Substitutions in a minibinder against a Gemmiger winged helix-turn-helix domain

A tyrosine near the start of the target's first helix stood out at this site, with a phenylalanine one turn along and leucines and charged residues nearby. The target was a winged helix-turn-helix domain-containing protein from Gemmiger, possibly just one domain of it, and the binder was an 80-residue helical miniprotein. Every structure and effect described here was computed, and nothing was measured in a laboratory.

Target sequence: MTTTEYQLFITLLDHSGHICSRNFLLASAWHITVPIQTRTVDVHIAKLRKKLDLGPDDLKTVMGRGYALSG

Starting binder: MSEEEKERILEALAVVARYLKKGDLEEMYRRMAKYLKPSDLEAAKKVVAEEIEKSGGRPSPIAVMREIVKAIMALRAAQQ

The two are predicted to dock like this:
Amino acid sequence: MTTTEYQLFITLLDHSGHICSRNFLLASAWHITVPIQTRTVDVHIAKLRKKLDLGPDDLKTVMGRGYALSG
Amino acid sequence: MSEEEKERILEALAVVARYLKKGDLEEMYRRMAKYLKPSDLEAAKKVVAEEIEKSGGRPSPIAVMREIVKAIMALRAAQQ
């Protein structure tokens, strides 16, 4: 799980300032085709926020679109 | 980069998140040293100093974390 948190953070950093869809994050950070779904992303975003002390202005949820790390 | 190494880097970034704005950089580096190999820690120290200078003493933790990751990745690429 921590390794997935790392890859999730790196993906968000690489696209900072841009919205990353849940599907894009699944493909980029999990790099697997297992039928685990979009709530896995939400759980890991929550863990990442807590681990790195990221507030709503730092790691934004964009309703209906996905997540964005501020630049 | 191994799974264990990725975990260690993330833990070091968590130290930055908690300690950067407290201003005690020596304590921050001491805690980061538990997770990072010496060369990575030295790269991180350089990043922190540069980000503090660029921000006039109020560095963004996200910017610091981003640049630390970039510096470590550059070290890995140079070793290949």

At the start, binder helix 1 lay against target T3, Y6, F9, K51 and L52, while helix 4 reached target I10, L13 and L54. Substitutions always refer to the binder, and each design was built on and compared with the best so far, called the baseline.

The first design was K6M + K45R + V69K + M73R. K6 had rested on target T3 and Y6, V69 had packed against target I10, M73 had grazed target Y6, and K45 in helix 3 had no steady contact. Predicted binding was improved, and this became the baseline. In a shifted pose, M6 and K69 both met target I10, and K69 formed a salt bridge with target D14, while neither arginine held a contact. The charge pair may have helped, but no substitution was isolated.

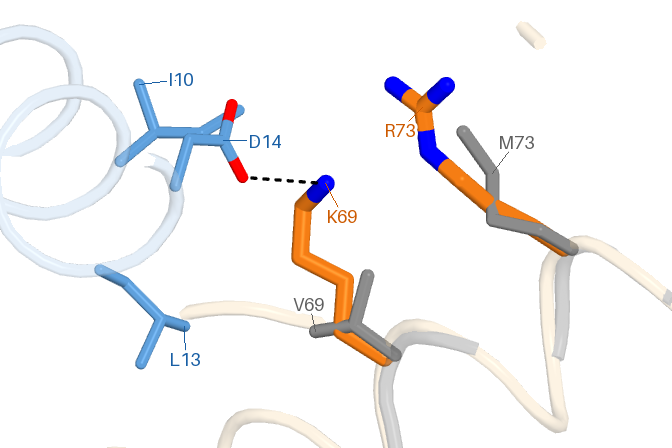
V69K and M73R near target I10, L13 and D14, with the old binder laid onto the new pose, old side chains gray, new ones orange and target residues blue. Here and below, any dashes link polar atoms that lie close in one sampled model; a bond that most other predictions lack is treated as absent in the text.

Next came L13Y + A14L + A17M + M65W. Binder L13 and M65 had shared target F9, A14 had brushed target M1, F9 and L52, and A17 had sat against target L52. The result was a large predicted loss, with no reliable placement of the binder. Enlarging four side chains around one hydrophobic patch probably overfilled it.

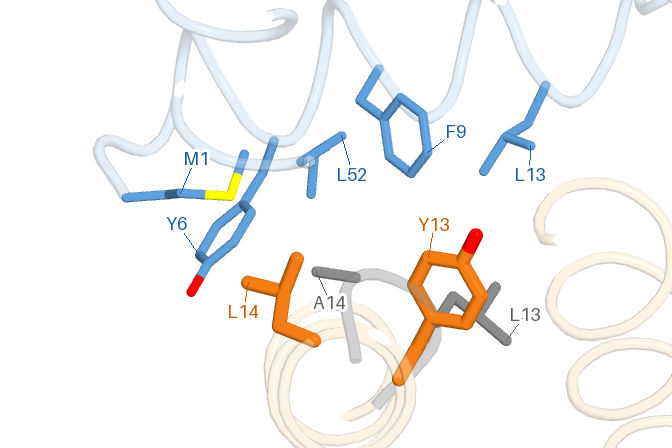
A14L and L13Y with target Y6, F9 and L52.

A17K + A43L changed the alanine on target L52 and a helix 3 alanine without steady target contact. The calculation strongly disfavored the pair. K17 hydrogen-bonded to the backbone of target D53, packed on L54 and paired with D58, while L43 stayed off the interface. Binder E11 lost its hold on target M1 and Y6. These contacts did not readily explain so large a drop.

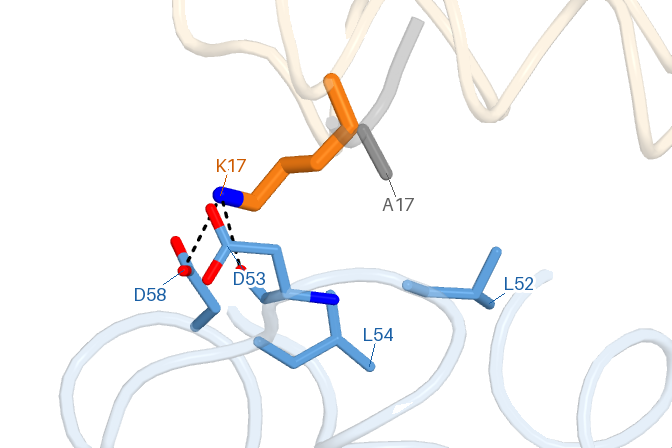
A17K with target L52, D53, L54 and D58.

M6K + K69A replaced the two residues packing on target I10, one of which also paired with target D14. This gave a predicted gain and was carried forward. The pose shifted again: K6 returned to target Y6, A69 only skimmed target I10 and L13, and binder L10 picked up target E5 and K51. Binder R73 now made the salt bridge to target D14. A smaller residue at 69 may have let the helices settle differently, though the substitutions were not separated.

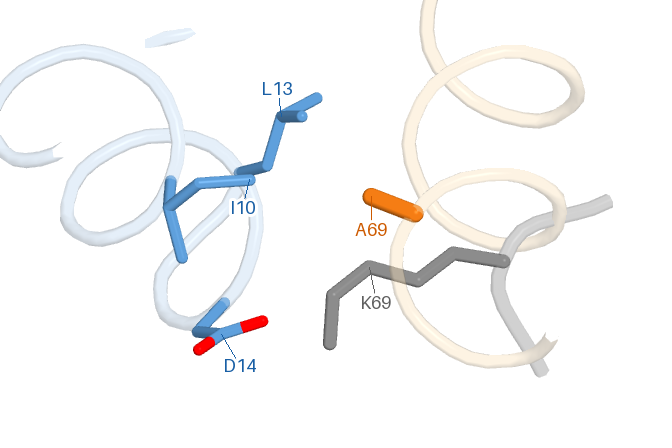
K69A with target I10, L13 and D14.

In L10F + R66T, the old leucine had nestled among target E5, Y6, F9 and K51, and the arginine had lain on target L13 and hydrogen-bonded to S16. Predicted binding was sharply reduced. F10 reached target L48 and L52 but left F9, T66 gave up the hydrogen bond, and binder R18 lost its bonds to the backbone of target K50 and K51. The rigid ring may have displaced helix 1 despite its wider reach.

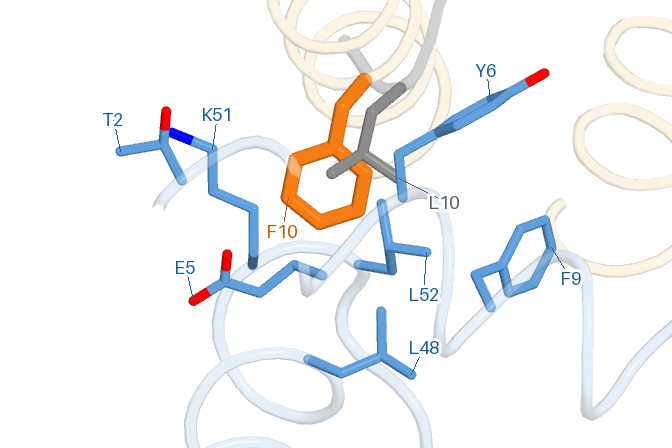
L10F with target Y6, F9, L48, K51 and L52.

M1I + A17M + A69V + K70Y followed. Binder M1 had grazed target Y6, A17 had packed on target L52, A69 had skimmed target I10 and L13, and K70 had no steady partner. The set was predicted to be very damaging. M17 spread over target L52 to L54 and V69 packed on target I10 and L13, while I1 and Y70 made only glancing contact. R18 again lost its backbone bonds, suggesting that added bulk had disturbed the seating of helix 1.

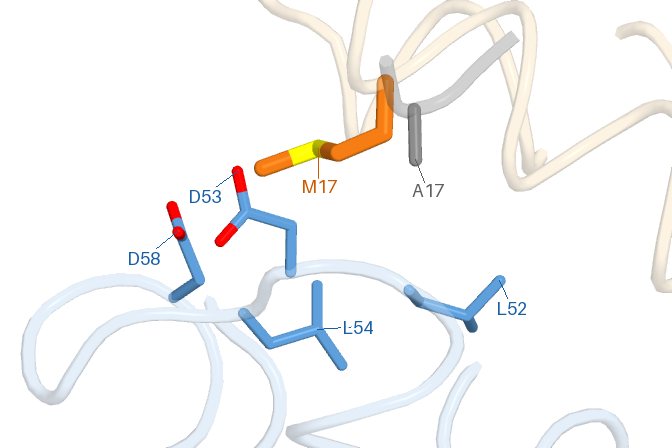
A17M with target L52, D53, L54 and D58.

E3P + L10A altered the glutamate on target T3 and the leucine between target Y6 and K51. A large predicted loss followed. The backbone of P3 hydrogen-bonded to target T3, but A10 touched only target M1 and Y6, and binder E11 lost its salt bridge to target K51. Alanine was probably too short to fill the leucine's space.

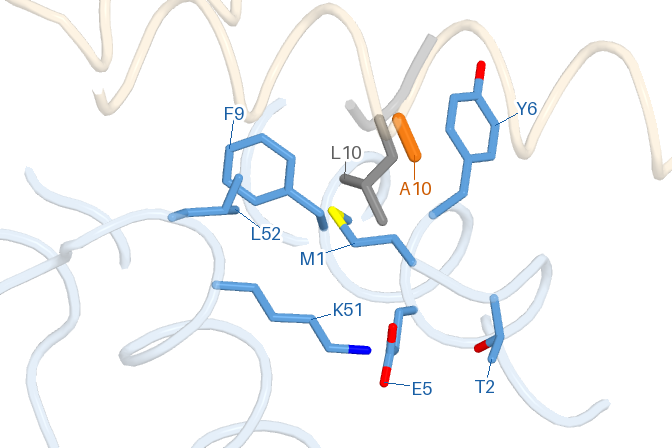
L10A with target Y6, F9 and K51.

In K6D + R18W, the lysine had lain on target Y6, and the arginine had bonded to the backbone of target K50 and K51 while resting on D53. The calculation disfavored this design. The binder took a different pose, with D6 lacking a steady contact and W18 on target L54, D58 and L69. Tryptophan cannot reproduce arginine's spread of hydrogen-bond donors, which may have helped fix the earlier arrangement.

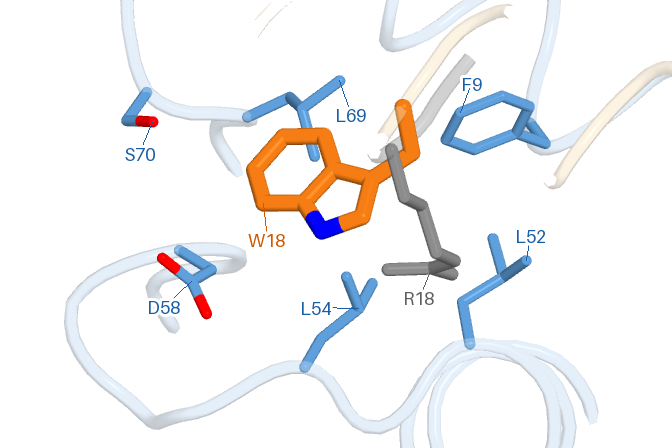
R18W with target L54, D58 and L69, the old binder laid onto the new pose.

L10K + A14I + A17W + R73N changed the leucine beside target Y6 and F9, the alanines on target K51 and L52, and the arginine paired with target D14. Predicted binding fell steeply, and no dependable pose emerged. A charge in the hydrophobic center, crowding at the alanine sites and the missing charge pair were all plausible causes.

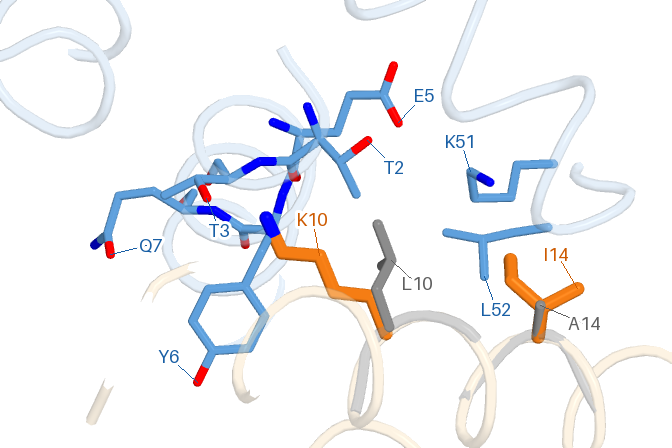
L10K and A14I near target Y6, K51 and L52, the variant laid onto the baseline pose.

The next design was E7D + L10R + E11R + R66K. E7 had touched target T2, L10 had packed by target Y6 and F9, E11 had paired with target K51, and R66 had met target L13 and S16. It was heavily disfavored by the calculation, which could not dock it with confidence. Arginines at 10 and 11 would put positive charge beside target K51, likely trading attraction for repulsion.

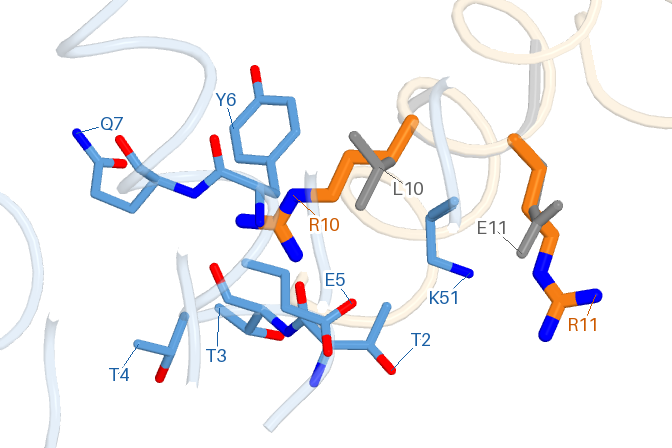
L10R and E11R near target E5, Y6 and K51, the variant laid onto the baseline pose.

A17K was then tried alone, replacing the alanine on target L52. It was predicted to be advantageous and joined the baseline. K17 packed along target D53 and L54, hydrogen-bonded to the D53 backbone and formed a salt bridge with D58. Elsewhere, binder E7 paired with target K51, and A14 moved onto target L52. Lysine seemed to suit this acidic loop, offering a greasy stem and a positive tip. The earlier loss with A17K + A43L could have reflected A43L or the different baseline.

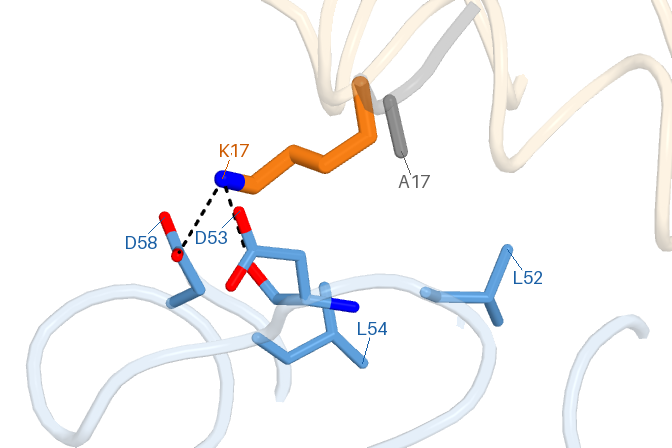
A17K with target L52, D53, L54 and D58.

K6A + L10R + M65A + K70R involved the lysine on target T3 and Y6, the leucine and methionine on target F9, and a lysine just brushing target D14. The predicted loss was large, and the binder's position became uncertain. Stripping side chains from both aromatic rings while inserting a charge probably undid the hydrophobic core of the interface.

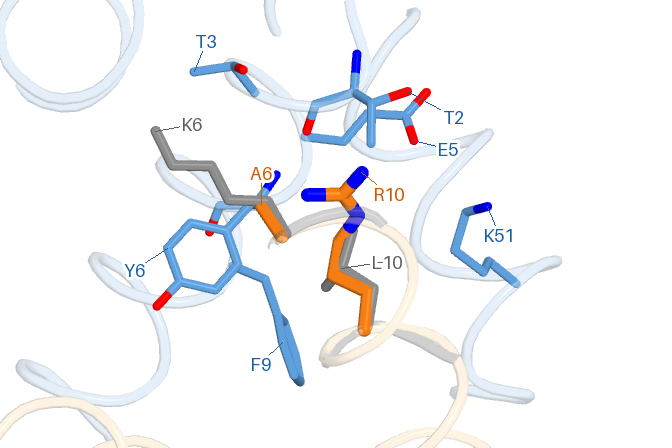
L10R and K6A near target T3, Y6 and F9, the variant laid onto the baseline pose.

Before K6E + I9L + A69V + R73M, K6 and I9 had both packed on target Y6, A69 had grazed target I10 and L13, and R73 had paired with target D14. Predicted binding was reduced. E6 and L9 kept target Y6, E6 hydrogen-bonded to target T3 and Q7, and V69 met target I10. M73 merely brushed target Y6, and binder E7 parted from target K51. The lost salt bridges may have outweighed the new hydrogen bonds.

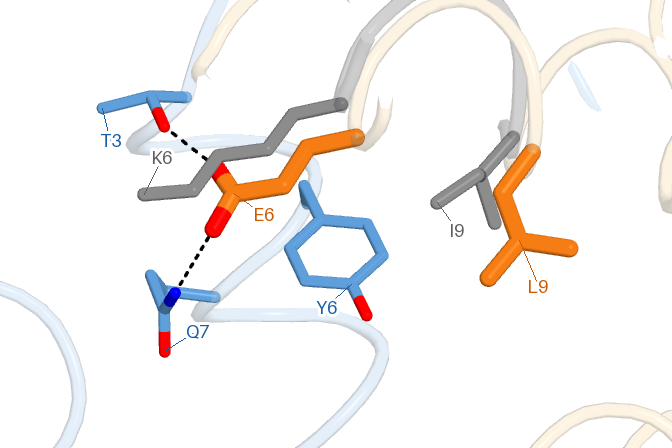
K6E and I9L with target T3, Y6 and Q7.

Another design combined M1I + K6R + E7K + L13A. Binder M1 and K6 had rested on target Y6, E7 had paired with target K51 while lying near target E5 and T2, and binder L13 had packed on target F9. The combination was predicted to be severely damaging. R6 kept the lysine's contacts and A13 still touched target F9, but I1 hardly reached target Y6 and K7 retained only target T2. Thinner packing and the reversed charge were both possible reasons.

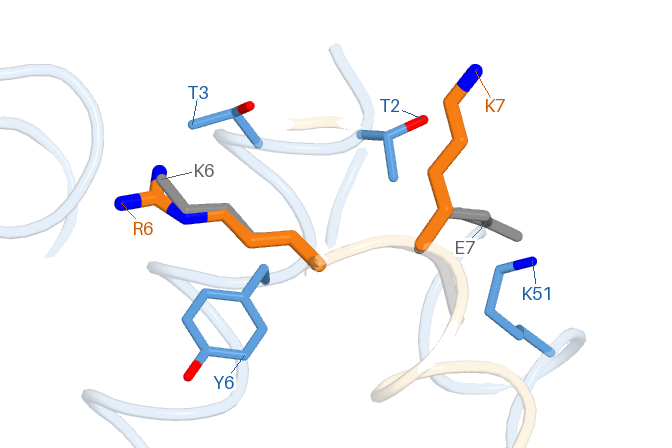
K6R and E7K with target T2, T3, Y6 and K51.

K6F + L10Y + K17Y + R66S replaced two residues on target Y6, the lysine paired with target D58, and the arginine bonded to target S16. The calculation returned a large loss. F6 kept target T3 and Y6, whereas Y10 left Y6 and extended toward target L48 and L52. Y17 offered target D58 a hydrogen bond in place of a salt bridge, and S66 no longer bonded to target S16. As with phenylalanine, a ring at 10 may have fitted less well than leucine.

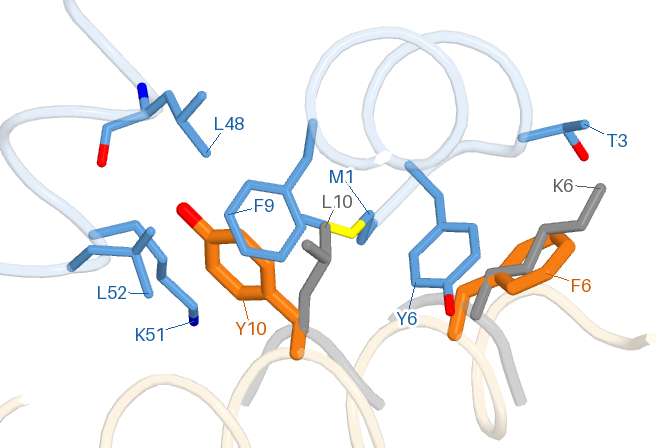
L10Y and K6F with target Y6, F9, L48 and K51.

In K6E + A14G + R31K + R73M, K6 had touched target T3 and Y6, A14 target L52 and R73 target D14, while R31 in helix 2 had no steady contact. This was a predicted loss. E6 lay on target Y6 and bonded to Q7, G14 made little contact, K31 stayed away, and M73 packed on target I10. The links from binder E11 to target K51 and binder R66 to target S16 also vanished. Both designs containing K6E + R73M had lost the D14 pairing, a possible common cause.

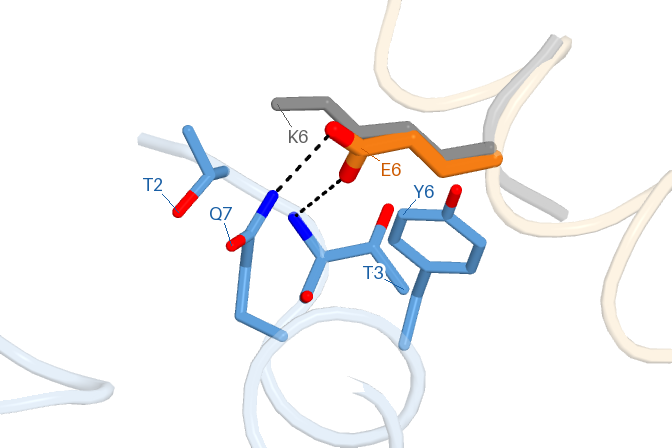
K6E with target T3, Y6 and Q7.

E7G + L13P + R18K + R66K changed the glutamate paired with target K51, the leucine on target F9, and the arginines bonded to the target K50 backbone and to target S16. Predicted binding was greatly reduced, with no trustworthy pose. Proline and glycine both destabilize helices, so helix 1 itself may have suffered.

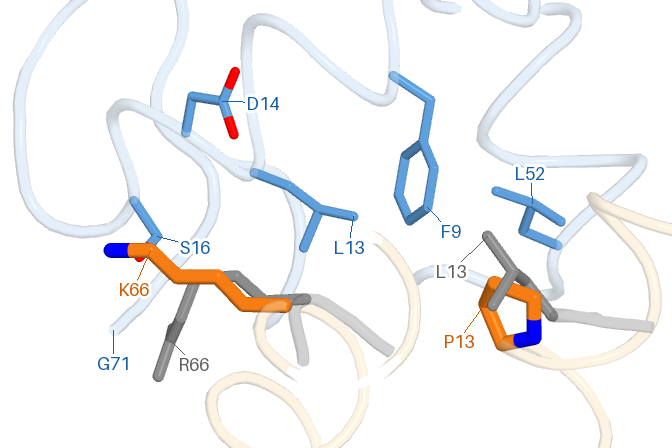
R66K and L13P with target F9, L13, S16 and L52.

The best design was the baseline reached with A17K alone. It differed from the start by A17K + K45R + V69A + M73R, had a confidently modelled interface, and was predicted to bind far better.

Final binder: MSEEEKERILEALAVVKRYLKKGDLEEMYRRMAKYLKPSDLEAARKVVAEEIEKSGGRPSPIAVMREIAKAIRALRAAQQ

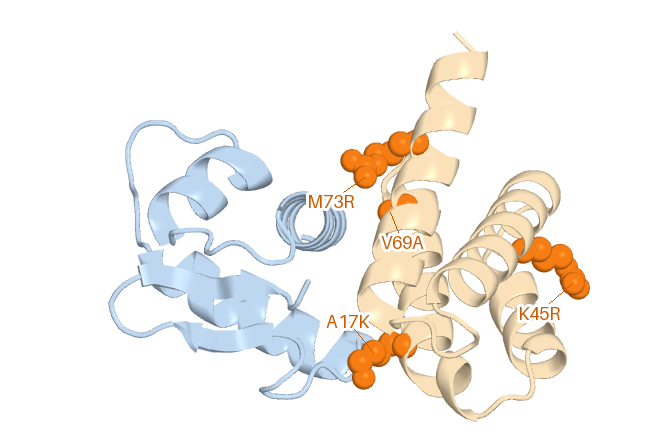
The final complex, with the target pale blue, the binder pale orange and side chains that differ from the start as orange spheres.

For this target, the predictions favored a closely fitted aliphatic center. Binder L10 sat against target Y6 and F9, supported by K6 and I9 on the tyrosine, L13 and M65 on the phenylalanine, and I62 on target L69. Every design that made position 10 smaller, aromatic or charged fared far worse, although each carried other changes. Alanine was favored at 14, beside target L52, and at 69, facing target I10 and L13.

Around that center, the predictions favored complementary charges and long hydrogen-bond donors: binder E7 and E11 for target K51, K17 for target D58 and the D53 backbone, R18 for the target K50 backbone, R66 for target S16, and R73 for target D14. Only K17 was shown to help on its own. The calculations argued against crowding the center, placing positive charge beside target K51, trading these polar links for extra hydrophobic contact, and putting helix breakers in the middle of helix 1.